Antibody substitutions against a TRASH domain-containing protein

Target, a TRASH domain-containing protein from a marine sediment metagenome: MMPLPPNTVEVKPENKCDVCGEKNARYYNITYYIHVCGMKCFEEFIVGYNREIEEISRKLLKPDETDAVRKEKDDL

Starting antibody Fv, numbered sequentially along each chain: VH: QVQLKQSDAELVKPGASVKISCKASGYGQYVLLRHWVKQKPEQGLDWIGYIQPYSGNTKYNEKFKDKVTLTADKSSSTASMHLNSLTSEDSAVYFCKRRQSNIDYWGQGTTLTVSS VL: DILMTQSHKFMSTSVGDRVSITCKASQDVGSFLAWYQQKPGRSPKVLIYSATKRQTGVPDRFTGSGSGTDFTLTISNVQSEDLTDYFCQQDDDAPYTFGVGTKLELK

All structures and binding effects described here were computed rather than measured.

1. This step combined heavy-chain Q29N, K59H and S101G with light-chain D92Y. Heavy-chain Q29 had hydrogen-bonded through its backbone to target E52, and S101 to target D18, Y33, I34 and H35. The other two had no stable contact. By the model, the variant was more likely to bind, and it became the parent. Heavy-chain N29 kept the E52 bond and packed on target F45, H59 bonded to target E22, and G101 made backbone bonds to target D18 and Y33. The light-chain Y92 backbone bonded to target K16. Recruiting two idle positions may have helped, but no single substitution could be credited.

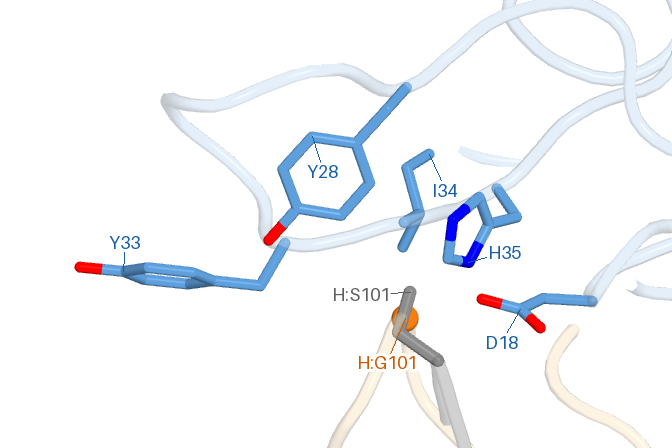
Heavy-chain S101G beside target D18, Y33, I34 and H35, with the old side chain gray, the new one orange and target residues blue. These views use one predicted model apiece and draw its polar contacts as dashes; the description keeps to bonds found in a majority of the models.

2. Heavy-chain Y30M and Y54V were made together with light-chain S31G and F32E. Both tyrosines had packed on target R51, with Y30 also touching target E52 and Y54 adding a hydrogen bond to R51. Light-chain S31 had rested on target E14, and F32 on target P13 through K16 and N24. The model rated this variant far less likely to bind, so the parent stayed. No reliable pose emerged. Removing three aromatic rings, and placing an acid near target E14, were plausible but inseparable causes.

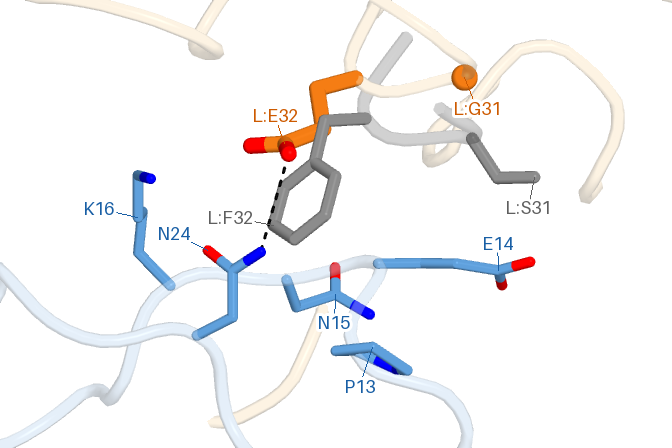
Light-chain F32E and S31G with target P13, E14, N15, K16 and N24.

3. Heavy-chain N102E replaced a CDR-H3 residue that only grazed target H35. Binding became less likely in the model, and the substitution was dropped. The glutamate still hardly reached H35. Elsewhere, heavy-chain Y54 lost its bond to target R51, while heavy-chain V31 and light-chain S50 gained contacts. These shifts did not clearly explain the result.

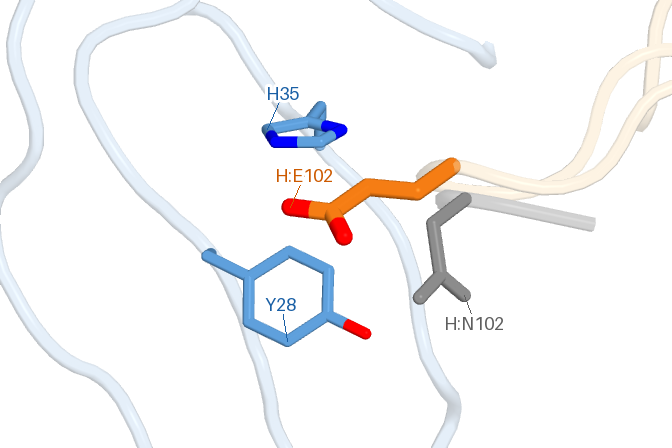
Heavy-chain N102E near target Y28 and H35.

4. Heavy-chain Y50G removed a CDR-H2 side chain that had packed on target G21 and hydrogen-bonded to target E22 and the C20 backbone. The parent was kept, as the variant was predicted to be far less likely to bind. The model could not place it with confidence. Tyrosine offers both a flat ring to lie against a glycine and a hydroxyl for polar partners, and this target loop probably needed that combination.

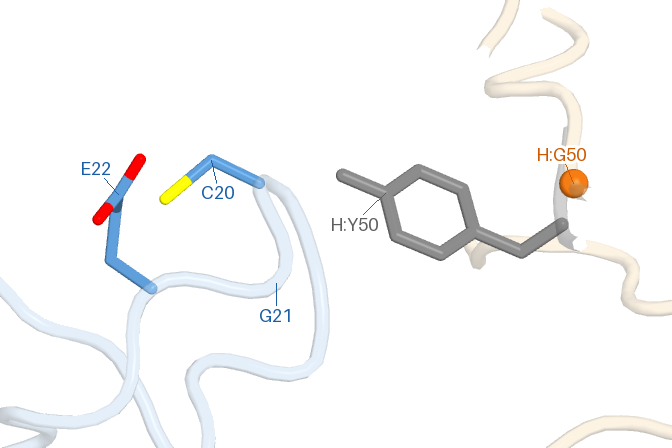
Heavy-chain Y50G with target C20, G21 and E22.

5. Light-chain D91H altered a CDR-L3 residue in marginal contact with target K16. By the model, the variant was much less likely to bind, and it was discarded. It had no dependable pose. So small a contact did not account for the loss, although the aspartate may have attracted the lysine from a distance or supported its own loop.

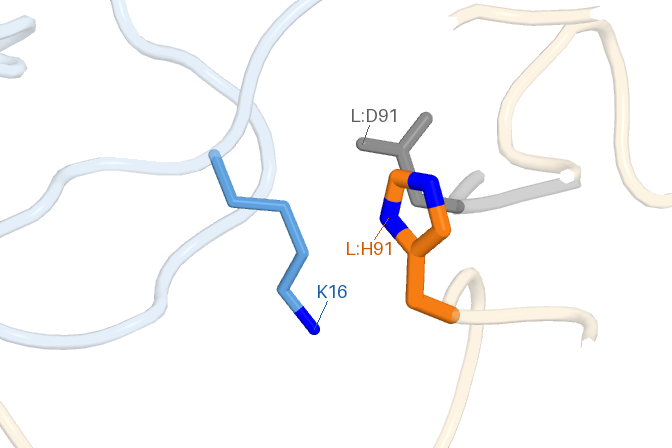
Light-chain D91H beside target K16.

6. Heavy-chain Y30L and Y50H were paired with light-chain Y92V and Y96W. Heavy-chain Y30 had packed on target R51 and E52, and Y50 had held target C20 through E22. Light-chain Y92 had bonded to target K16, and Y96 to the target G21 backbone. The combination was less likely to bind in the model and was not kept. The antibody adopted a different pose, with heavy-chain L30 on target E52 and H50 bonded to target D18. Light-chain V92 met target Y28 and H35, while W96 made only glancing contacts. Replacing both tyrosines that held the loop around target G21 may have permitted the shift.

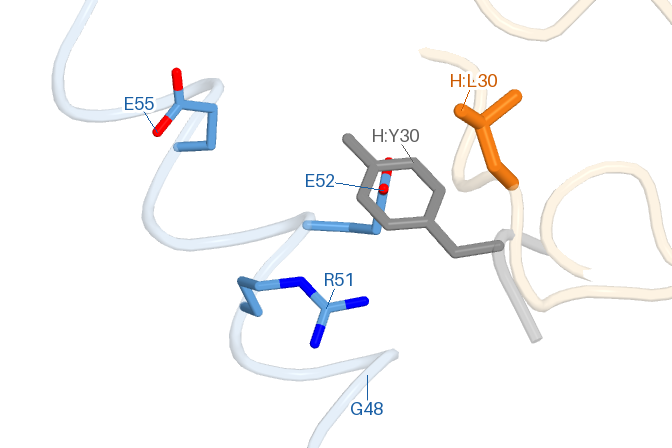
Heavy-chain Y30L with target G48, R51, E52 and E55.

7. Heavy-chain L33N changed a CDR-H1 leucine that packed on target V19. The model judged binding far less likely, and the leucine stayed. No trustworthy complex was found. Asparagine is close to leucine in size but polar, so the likely cost was the loss of a hydrophobic partner for the valine.

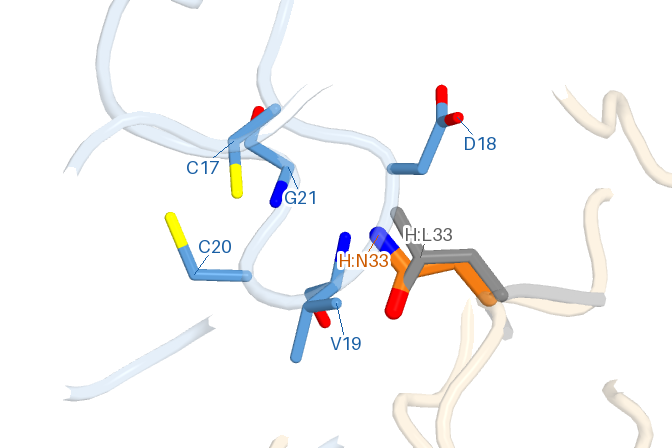
Heavy-chain L33N overlaid on the parent's pose, with target C17 through G21.

8. Heavy-chain Q100P replaced a CDR-H3 glutamine that hydrogen-bonded to the backbone of target Y32. This variant was set aside as far less likely to bind, by the model. Its pose was uncertain. Proline cannot donate a hydrogen bond and restricts the backbone, which could also have disturbed the bonds made by neighboring heavy-chain G101.

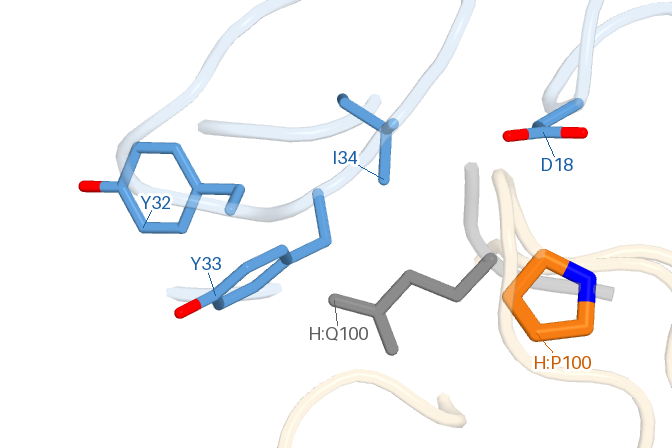
Heavy-chain Q100P with target D18, Y32, Y33 and I34.

9. Heavy-chain Y54M exchanged a CDR-H2 tyrosine that had packed on and hydrogen-bonded to target R51. The variant was more likely to bind, by the model, and became the new parent. Methionine packed on target G48, and heavy-chain Q52 gained a bond to the target V19 backbone. Glycine leaves a shallow hollow on a helix, which a flexible nonpolar side chain may have filled better than a rigid ring. The shorter, branched valine of step 2 had never been tested alone.

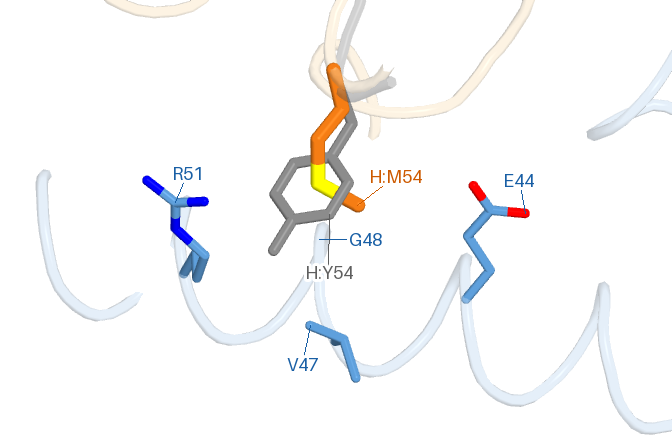
Heavy-chain Y54M with target E44, V47, G48 and R51.

10. Heavy-chain L32P changed a CDR-H1 leucine that packed on both target D18 and F45. The model made the variant far less likely to bind, leaving the parent in place. No convincing pose was obtained. Proline probably lacked the reach to bridge the target's loop and helix, and may also have distorted CDR-H1.

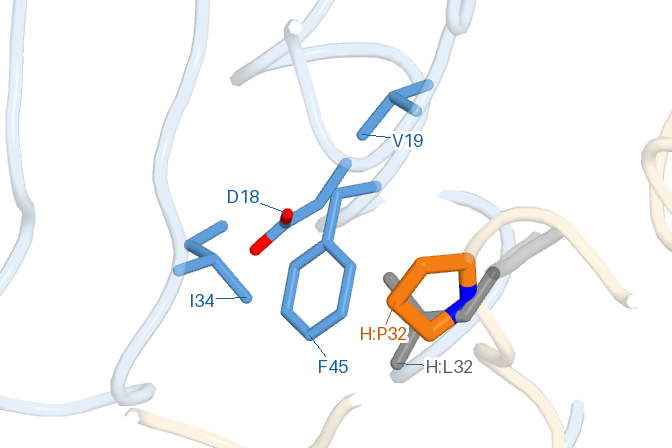
Heavy-chain L32P overlaid on the parent's pose, with target D18, V19, I34 and F45.

11. Heavy-chain S55D replaced a serine that lightly brushed target E44. The result was less likely to bind, according to the model, and was not carried forward. The aspartate made no lasting contact, although heavy-chain M54 gained packing on target V47 and heavy-chain R99 gained bonds to target K16 and D18. Repulsion between the new acid and target E44 may have outweighed those gains.

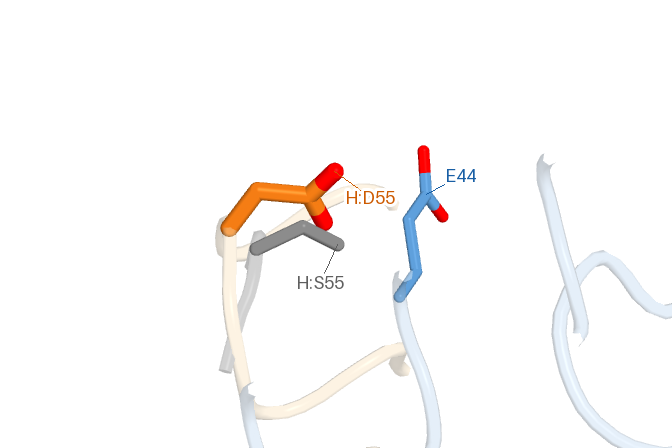
Heavy-chain S55D near target E44.

12. Heavy-chain Y27K and G28S were combined with light-chain K53I and D91E. Heavy-chain Y27 had packed on target Y49, I53 and I56, and the G28 backbone had bonded to target E52. Light-chain K53 had formed a salt bridge with target E14, while D91 grazed target K16. In the model this set was far less likely to bind, so the parent stood. It yielded no reliable pose. A charge placed on a hydrophobic helix face and a lost salt bridge were both plausible causes, though neither was isolated.

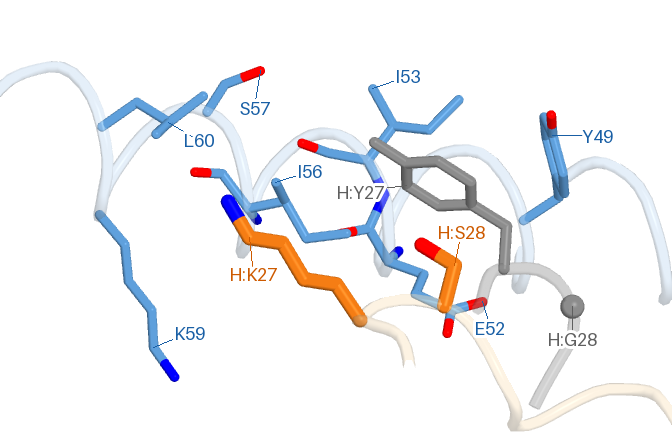
Heavy-chain Y27K and G28S overlaid on the parent's pose, with target Y49, E52, I53 and I56.

13. Heavy-chain G28A, V31T and G101K were made with light-chain S31N. Heavy-chain G28 had bonded to target E52, V31 had packed on target F45, and the G101 backbone had bonded to target D18, Y33 and H35. Light-chain S31 had touched target E14. Predicted to be far less likely to bind, the variant was dropped. The model settled on no clear pose. Lysine may have crowded the close backbone approach to the target strand, and threonine brought a hydroxyl toward target F45, but the individual effects remained unknown.

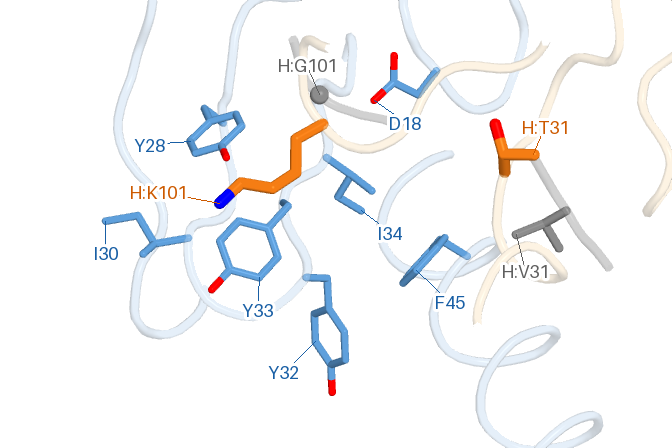
Heavy-chain G101K and V31T overlaid on the parent's pose, with target D18, Y32, Y33, I34 and F45.

14. Heavy-chain R99K changed a CDR-H3 arginine that hydrogen-bonded to target N15. The model found the variant more likely to bind, and it became the parent. Lysine formed a salt bridge with target D18. Heavy-chain V31 also gained packing on target G48, while heavy-chain Q52 lost its bond to target V19. The charge was unchanged, so the slimmer side chain may simply have fitted better beside the aspartate.

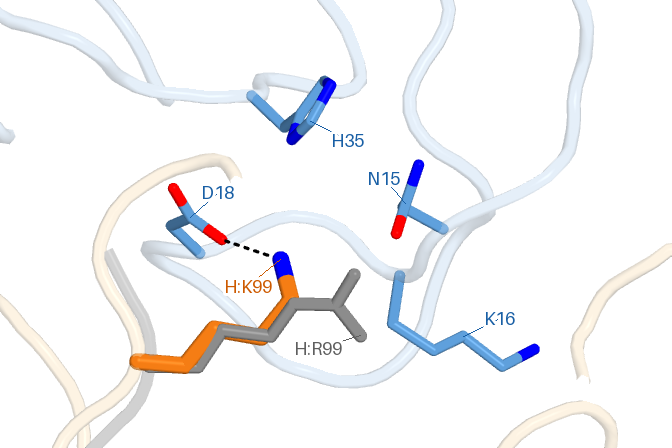
Heavy-chain R99K with target N15, K16, D18 and H35.

15. Heavy-chain Y50E replaced the tyrosine that held target C20, G21 and E22. Binding was far less likely by the model, and the parent was retained. Glutamate made no stable contact, and heavy-chain H59 lost its bond to target E22. As with glycine in step 4, losing the ring and hydroxyl probably mattered, here perhaps compounded by repulsion from E22.

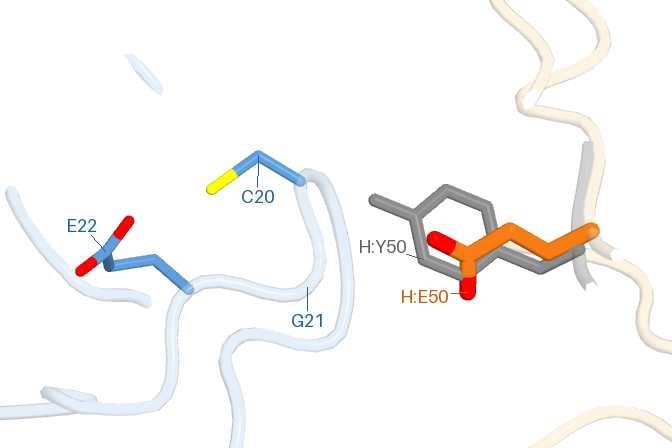
Heavy-chain Y50E with target C20, G21 and E22.

The best design came from step 14 and carried heavy-chain Q29N, Y54M, K59H, R99K and S101G with light-chain D92Y. By the model, it was far more likely to bind than the starting antibody, and its interface was confidently predicted.

Final sequence: VH: QVQLKQSDAELVKPGASVKISCKASGYGNYVLLRHWVKQKPEQGLDWIGYIQPMSGNTHYNEKFKDKVTLTADKSSSTASMHLNSLTSEDSAVYFCKRKQGNIDYWGQGTTLTVSS VL: DILMTQSHKFMSTSVGDRVSITCKASQDVGSFLAWYQQKPGRSPKVLIYSATKRQTGVPDRFTGSGSGTDFTLTISNVQSEDLTDYFCQQDYDAPYTFGVGTKLELK

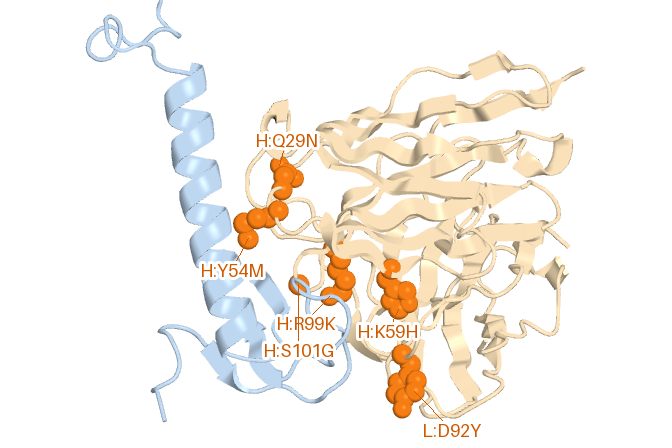
The whole final complex, with the target pale blue, the antibody pale orange and side chains that differ from the start as orange spheres.

On the target loop from E14 to E22, the predictions favored tyrosine at heavy-chain 50 against C20 through E22, leucine at heavy-chain 33 against V19, and lysine at heavy-chain 99 opposite D18. Light-chain F32 and K53 covered the E14 end, though neither was tested alone. Aspartate was preferred at light-chain 91 despite its minimal contact.

Along the target helix, the predictions favored nonpolar side chains: heavy-chain L32 against F45 and M54 over G48. Less directly supported were heavy-chain V31 on F45, Y27 on Y49, I53 and I56, and the CDR-H1 backbone bonds to target E52. Beside target Y32 and Y33, the favored design used hydrogen bonds from heavy-chain Q100 and a small residue at 101.

The predictions argued against proline at heavy-chain 32 or 100, a polar replacement at heavy-chain 33, any tested replacement of heavy-chain Y50, and acids at heavy-chain 55 or 102.